# Reading a nanobody's interface with ArsR

How does a binder hold a surface where oily side chains lie among charges and exposed backbone? This site on the regulatory protein ArsR from Fluviicola mixes all three across strands, loops and helices. A nanobody has to cover the nonpolar parts while offering partners to the polar groups it takes away from water.

The target sequence, which may be one domain of the protein: MGAKKKHIFKHETNRNAELGLIVSASARIEILEYLDNHQIMNIPMLEQFIPLHKKTLNHHVSLIERCGLIKGYYLGNTYFWSKNEDMLEEWDKIRWSFTT

The starting nanobody: QVQLQESGGGLVQAGGSLRLSCTTSGFDPNQYYMSWFRQAPGEEREFVGAIVWSIGYTDYADSVKGRFTISRDNAKNTFYLQMNSLKTEDTAVYYCAAVRLSRIKRPTPGNMEYWGQGTQVTVSS

Folding the sequences together gives this model.
């Protein structure tokens, strides 16, 4: 989505479009559902449940993180992601895409 | 209402073992980072170790790694600090604490949402 198109539309409409792009890929829907069910994730955990190479998983996770739905942090030497509490309404908006 | 209650503190000889318990109520622990902190007289509270309840991931401060073990019992909503090979330096008030995974930034005292009352552990030489 280009920068000048965001000036034409309401903030909420642009935000909904961003969320729609996030859930437009099966891999990202599965990652989001995994996190919704387990509350925390990292790449090794996702590799056990989603049949994608770690580079591909990292790419999808980075797109999700860039839109603000998740936040990352270290616990000890291991990097994890969890849901961003500031975005719980956005999480509710995308939950329709989950299979269960 | 959220409650955390520590138990199991006491006096123990150096080299001995002690197990602390933290019983939780009022929240779903699967959504939480659960941790132990300790505070010696005149010191700030320091991180001891933690568990991400839902997945069982544990982490420990370097000073206790290899000697302390955290575990949990889902049926009792309780997590434990098993302390082995205790040293006089381990003498402190031990606190359990919790923060939601969606709110965690760093595992510091200032980022914890809930605290227990503390239990005294005294290690004699």
């Amino acid at each position: 989505m280009g920068a000048k198109k965001k000036h034409i539309f309401k903030h909420e409409t642009n935000r909904n479009a961003e969320l729609g792009l996030i859930v437009s890929a099966s891999a990202r829907i599965e990652i989001l559902e995994y996190l919704d069910n387990h509350q925390i994730m990292n790449i090794p955990m996702l590799e056990q449940f989603i049949p994608l190479h770690k580079k591909t998983l990292n790419h999808h996770v980075s797109l999700i993180e860039r839109c603000g739905l998740i936040k990352g942090y270290y616990l000890g030497n291991t990097y994890f992601w969890s849901k961003n509490e500031d975005m719980l309404e956005e999480w509710d908006k995308i939950r329709w895409s989950f299979t269960t | 209402q959220v409650q955390l209650q520590e138990s199991g503190g006491g006096l123990v000889q150096a080299g001995g073992s002690l197990r602390l318990s933290c019983t939780t109520s009022g929240f779903d622990p699967n959504q939480y980072y659960m941790s132990w902190f300790r505070q010696a007289p005149g010191e700030e509270r320091e991180f001891v170790g933690a568990i991400v309840w839902s997945i069982g991931y544990t982490d420990y401060a370097d000073s206790v790694k290899g000697r302390f073990t955290i575990s949990r019992d889902n049926a009792k909503n309780t997590f434990y600090l098993q302390m082995n090979s205790l040293k006089t330096e381990d003498t402190a008030v031990y606190y359990c604490a919790a923060v939601r995974l969606s709110r965690i930034k760093r595992p510091t005292p200032g980022n914890m949402e809930y605290w227990g009352q503390g239990t005294q552990v005294t290690v004699s030489s």

All structures here are generated by a model, and every effect on binding is predicted from them, not measured. Residues are numbered sequentially along each chain, without an antibody numbering scheme. Each round tests a mutation in one of the nanobody's binding loops (CDR1, CDR2 or CDR3) against the baseline, the best design so far.

## Round 1: I104→L

Q: Would swapping the baseline for the I104→L variant improve predicted binding?

A: No, it's a lateral change, and I104 stays. This CDR3 isoleucine rests against the target's Y73, and its backbone hydrogen-bonds to target K71. Leucine keeps Y73 and reaches target L75 but loses the bond, while the binder's I55 gains contact with target F80. The gains and the loss may cancel.

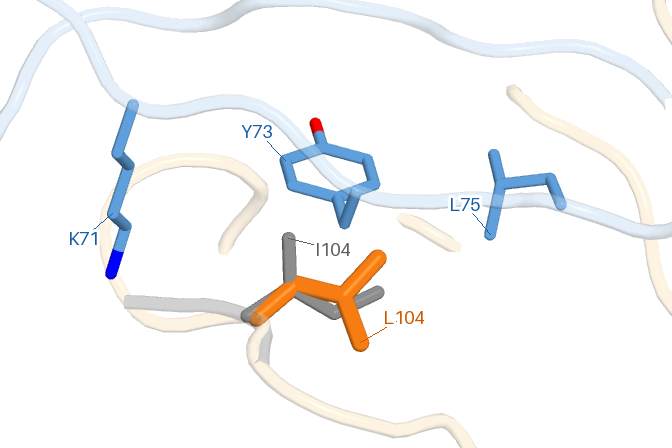
I104→L, with the old side chain gray, the new one orange, and target residues K71, Y73 and L75 blue. In every panel, a dashed line is a polar contact in that particular model; the discussion ignores those that don't recur across predictions.

## Round 2: S102→D

Q: Is the S102→D variant expected to bind the target worse?

A: Yes, far worse. In CDR3, S102 lies against the target's E85, their backbones joined by a hydrogen bond. The aspartate variant cannot be placed with confidence. A larger, negative side chain beside a glutamate plausibly brings both crowding and repulsion.

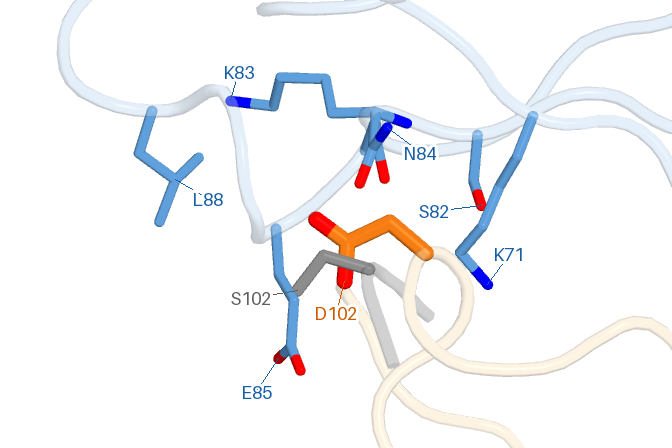
S102→D laid onto the earlier design's pose, near target K71, S82, K83, N84 and E85.

## Round 3: Y33→T

Q: Is Y33→T likely to harm modelled binding?

A: Yes, likely harmful. The binder's Y33, in CDR1, leans on the target's L75. With threonine, no reliable binding arrangement emerges. Its short, partly polar side chain may be unable to cover that leucine.

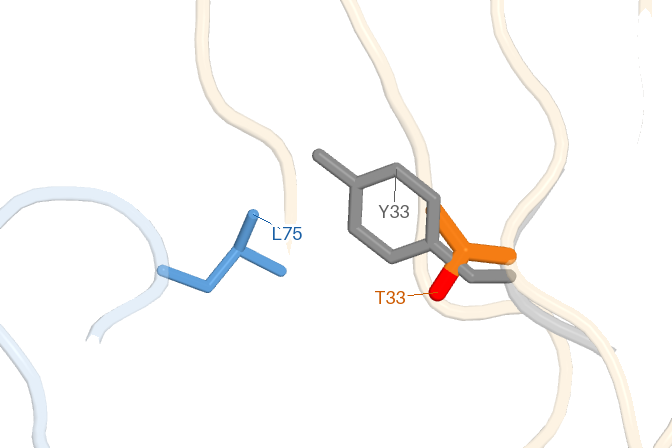
Y33→T beside target L75.

## Round 4: L101→F

Q: Would trading the baseline for the L101→F variant improve our hit?

A: No, the prediction is a setback. L101 in CDR3 nestles against target Q39 and I40, with a hydrogen bond from its backbone to target S82. Phenylalanine leaves the complex uncertain. It is still hydrophobic, so its broad, rigid ring is the likelier difficulty.

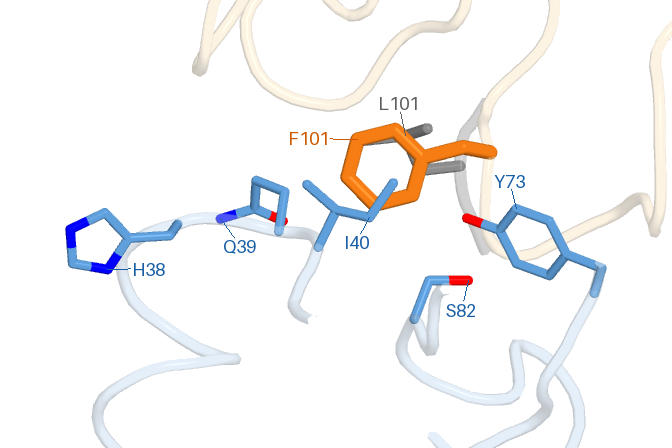
L101→F overlaid on the earlier design's pose, with target H38, Q39, I40, Y73 and S82.

## Round 5: R100→K

Q: Is the R100→K variant predicted to bind worse?

A: No, better, and it becomes the baseline. Arginine at this CDR3 position has no consistent contact with the target, and lysine only grazes target E85. A slimmer positive side chain may fit more easily near that acid, but so faint a contact does not fully explain the gain.

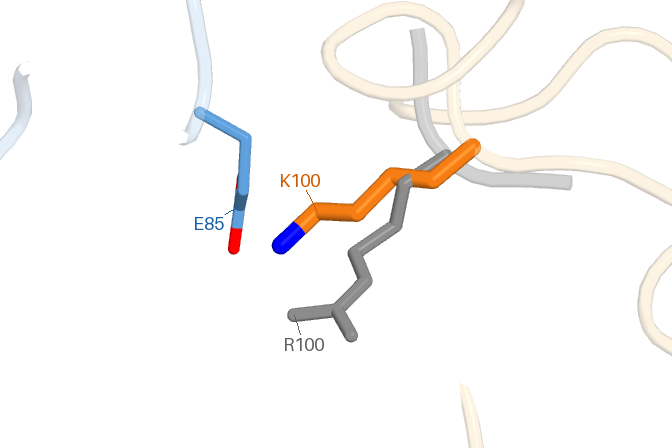
R100→K near target E85.

## Round 6: Y33→V

Q: Is Y33→V likely to hurt predicted binding?

A: Yes, likely very harmful. The tyrosine's contact with target L75 gives way to a complex the model cannot settle. Valine is nonpolar, so oiliness alone seems insufficient here. Like threonine, it is short and branches right next to the backbone, which may leave it out of reach.

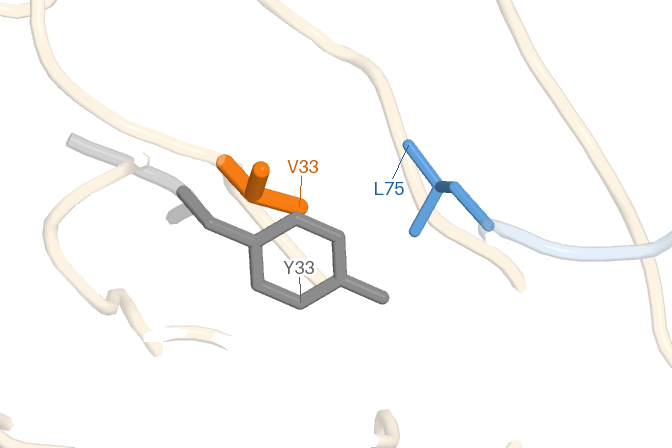
Y33→V next to target L75.

## Round 7: S102→E

Q: Would adopting S102→E improve the computed interaction?

A: No, it's a large setback. In this baseline, S102 has a further hydrogen bond to target E85 alongside their backbone pairing. Glutamate yields no trustworthy placement. As with aspartate, a bigger acid probably sits badly so close to the target's own.

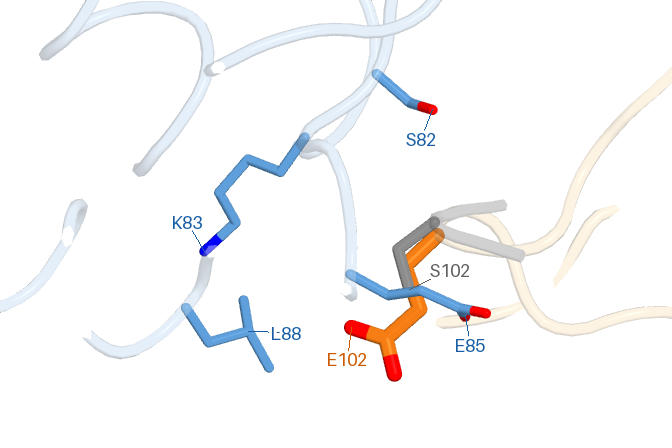
S102→E among target S82, K83, E85 and L88.

## Round 8: L101→V

Q: Should we expect the L101→V variant to bind worse?

A: Yes, much worse in the prediction. Leucine spans target Q39 and I40 while its backbone bonds to target S82, whereas the valine variant has no dependable structure on the target. Taken with phenylalanine, this suggests a space suited to leucine's length and shape.

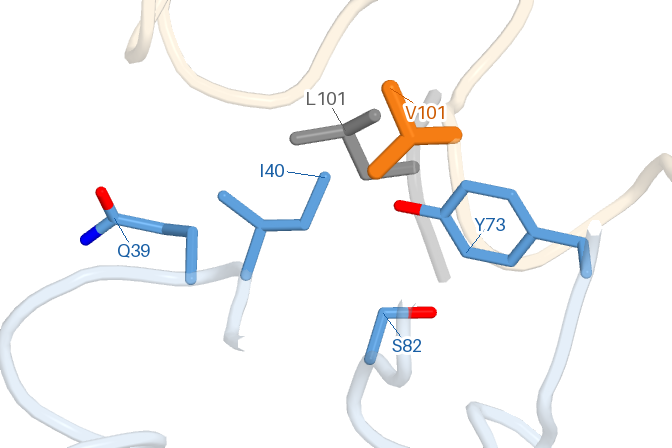
L101→V with target Q39, I40, Y73 and S82.

## Round 9: K100→Y

Q: Is K100→Y likely to damage binding in the model?

A: Yes, likely severely. Lysine merely brushes target E85, yet with tyrosine the nanobody's position becomes unclear. Losing the positive charge or adding a stiff ring may disturb the neighboring CDR3 residues that meet the target directly.

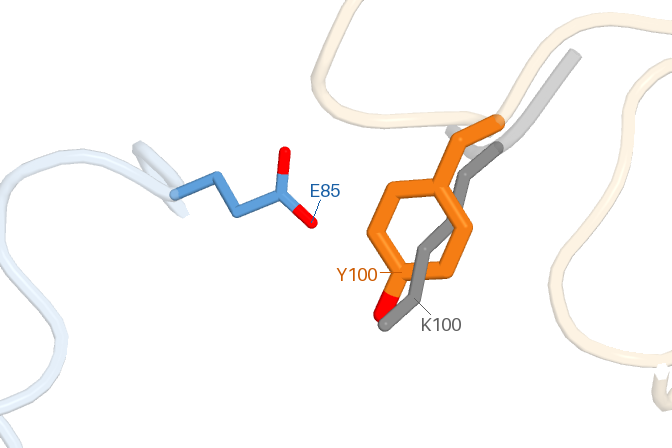
K100→Y beside target E85.

## Round 10: Y33→L

Q: Would replacing the baseline with the Y33→L variant improve our hit?

A: Yes, a predicted improvement, and L33 is carried forward with K100. Leucine preserves the contact with target L75. Elsewhere, binder D59 settles against target G76 and binder S102 against target K83, while binder L101 loses its backbone bond to target S82. Leucine branches farther out than valine or threonine, so it may supply enough reach without tyrosine's bulk.

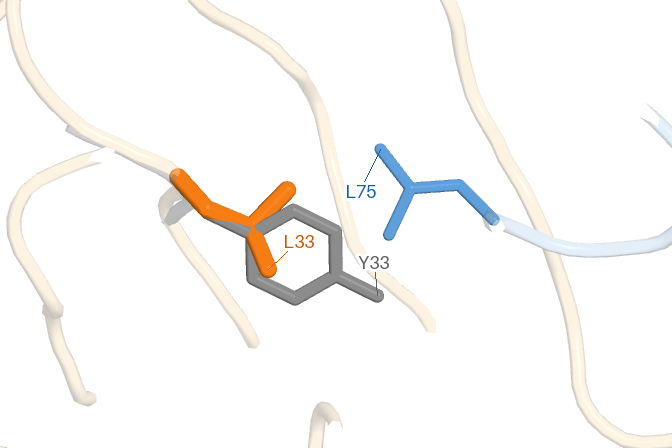
Y33→L alongside target L75.

## Round 11: S102→V

Q: Is the S102→V variant going to bind worse, according to the model?

A: Yes, far worse. Valine still touches target K83 but loses all of serine's interactions with target E85. The binder also loses L33's contact with target L75 and I104's bond to target K71, although L101 regains its bond to target S82. Valine is uncharged, so repulsion cannot be the whole story at this position: serine's small size and hydroxyl probably matter.

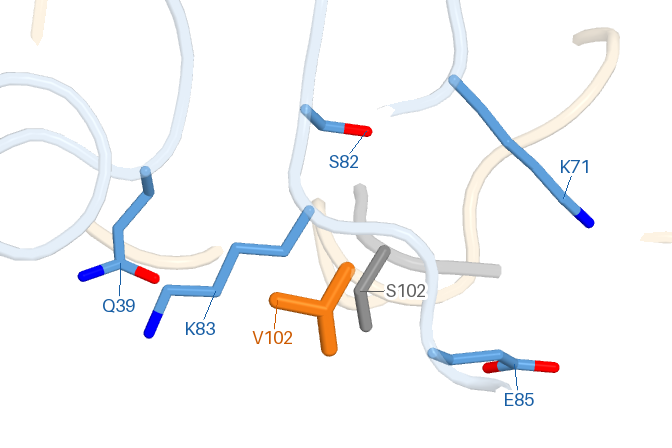
S102→V with target Q39, K71, S82, K83 and E85.

## Round 12: Y57→E

Q: Is Y57→E likely to be harmful to computed binding?

A: Yes, likely very harmful. Y57 in CDR2 lies across target L75, T78 and F80, and hydrogen-bonds to T78 and the backbone of L75. No convincing complex appears with glutamate. It removes the aromatic surface and would put a charge on a largely nonpolar patch, where shedding water is costly.

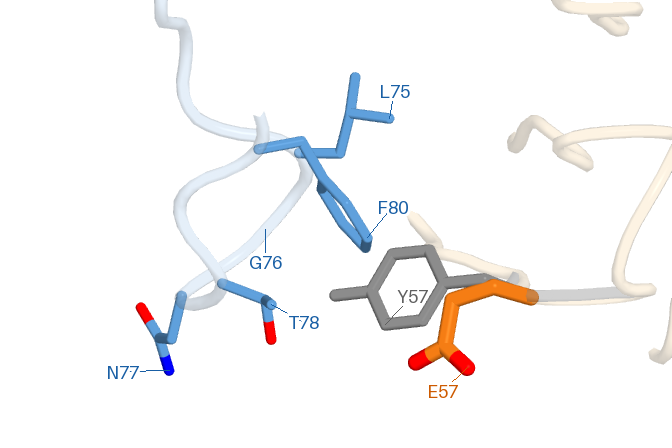
Y57→E laid onto the earlier design's pose, with target L75, G76, N77, T78 and F80.

## Round 13: I104→L

Q: Would adding I104→L to the present baseline improve predicted binding?

A: Yes, an improvement, and L104 joins L33 and K100 in the baseline. This time leucine retains both the contact with target Y73 and the backbone bond to target K71. Isoleucine makes those too, so they do not explain the gain. The contrast with round 1 suggests that a mutation's value depends on the residues around it.

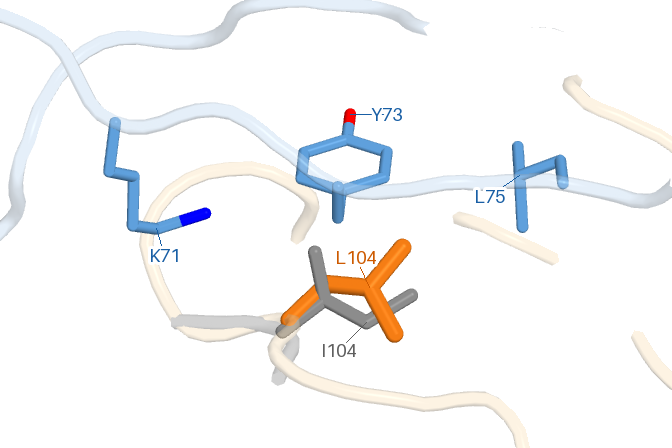
I104→L with target K71, Y73 and L75.

## Round 14: K100→F

Q: Is the K100→F variant expected to hold the target less well?

A: Yes, much less well. Phenylalanine exchanges lysine's light touch on target E85 for contact with target Q39. Meanwhile, binder L33 leaves target L75, binder I55 leaves target I40, and binder L101 loses the backbone bond it now makes to target K71. As with tyrosine, accommodating a ring here may displace more useful interactions.

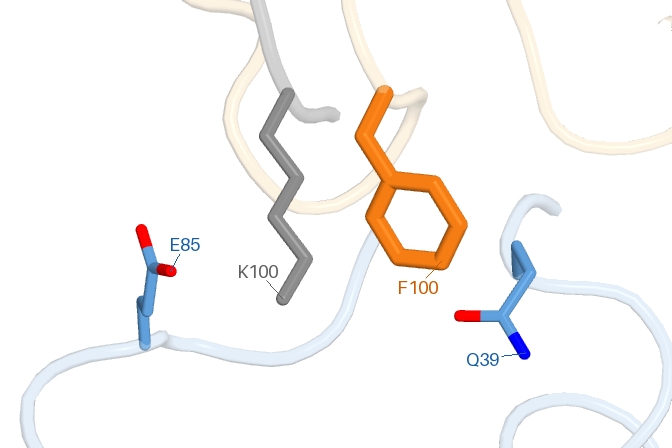
K100→F near target Q39 and E85.

## Round 15: Y57→P

Q: Is Y57→P likely to weaken the modelled interaction?

A: Yes, likely by a lot. Tyrosine covers target L75, T78 and F80, while the proline variant cannot be positioned reliably. Proline lacks both the reach and the hydroxyl, and its constrained backbone may also bend CDR2.

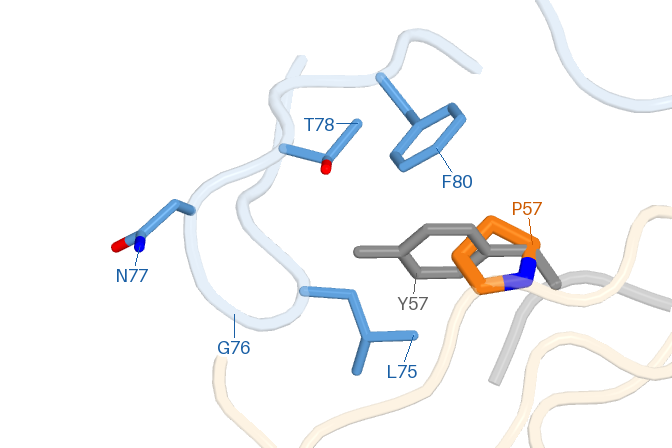
Y57→P beside target L75, G76, N77, T78 and F80.

## Round 16: L101→E

Q: Would switching to the L101→E variant improve our hit?

A: No, a major setback is predicted. Leucine sits against target Q39 and I40, its backbone bonded to target K71. Glutamate leaves the binding geometry unresolved. It has the length, but a carboxylate is presumably a poor partner for the hydrocarbon of I40.

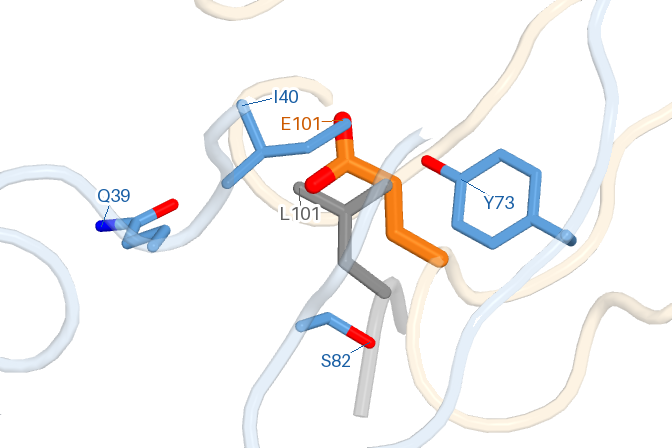
L101→E among target Q39, I40, Y73 and S82.

## Round 17: Q31→L

Q: Is the Q31→L variant predicted to bind the target worse?

A: Yes, worse. Both glutamine and leucine at this CDR1 position touch target Q39, so the contacts leave the result unexplained. A polar amide may simply be the better neighbor for another amide.

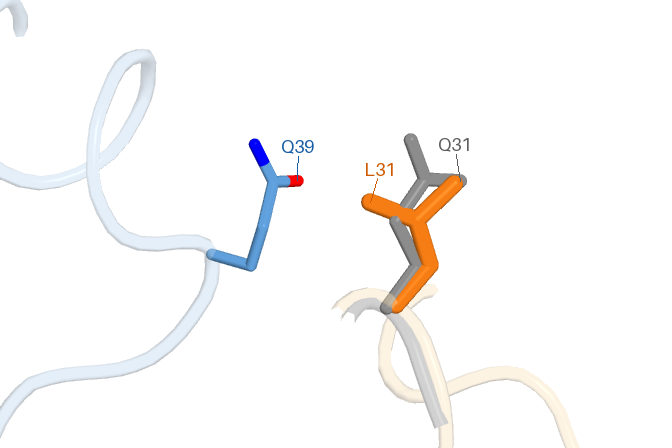
Q31→L next to target Q39.

## Round 18: L104→M

Q: Is L104→M likely to harm predicted binding?

A: Yes, likely harmful, so leucine stays. Methionine keeps target Y73 and adds target L75, but the backbone bonds from binder positions 104 and 101 to target K71 disappear. The longer chain may gain nonpolar contact at the cost of pulling the loop out of alignment.

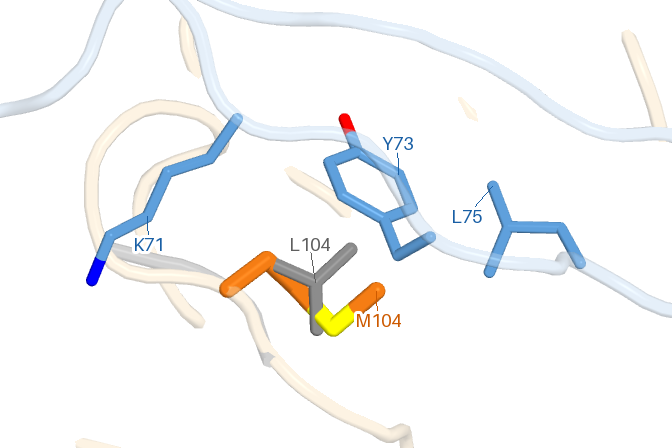
L104→M with target K71, Y73 and L75.

## The resulting design: Y33→L, R100→K and I104→L

The best design overall carries these three mutations. It is predicted to bind far better than the start, and its interface is modelled with confidence.

Its sequence: QVQLQESGGGLVQAGGSLRLSCTTSGFDPNQYLMSWFRQAPGEEREFVGAIVWSIGYTDYADSVKGRFTISRDNAKNTFYLQMNSLKTEDTAVYYCAAVKLSRLKRPTPGNMEYWGQGTQVTVSS

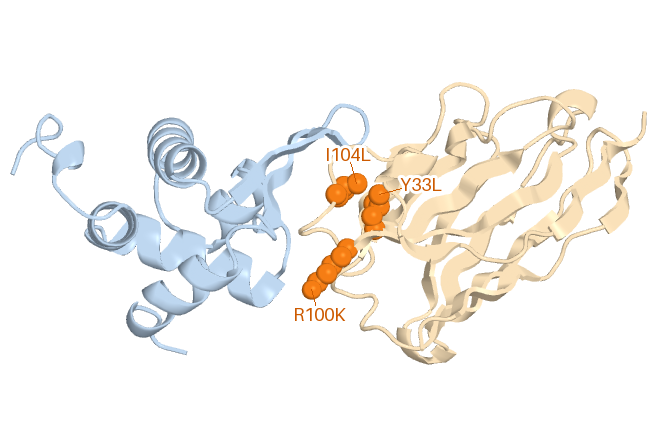
The whole final complex, with the target pale blue, the binder pale orange, and the side chains that differ from the start as orange spheres.

## What this target wants from a binder

The predictions favor nonpolar cover for the target's L75 and I40, framed by hydrogen bonds. Binder L33, Y57, D59 and P107 gather around L75, while binder V52, I55 and L101 meet I40. Position 57 does best with tyrosine, which offers both a ring and a hydroxyl. Positions 33, 101 and 104 favor leucine, although its advantage at 104 appears only with L33 and K100 present.

Near the target's E85, the predictions favor a small serine at binder position 102 and a flexible, positive lysine at 100. Binder R103 forms a salt bridge with E85, though no round tests its contribution. At binder position 31, glutamine is preferred to leucine.

The choices to avoid in the binder are short, branched side chains at 33 and 101, rings at 100 and 101, acids at 57, 101 and 102, proline at 57, and added bulk at 102. New nonpolar contact also appears to be no bargain when it costs the CDR3 backbone its hydrogen bonds to the target's K71.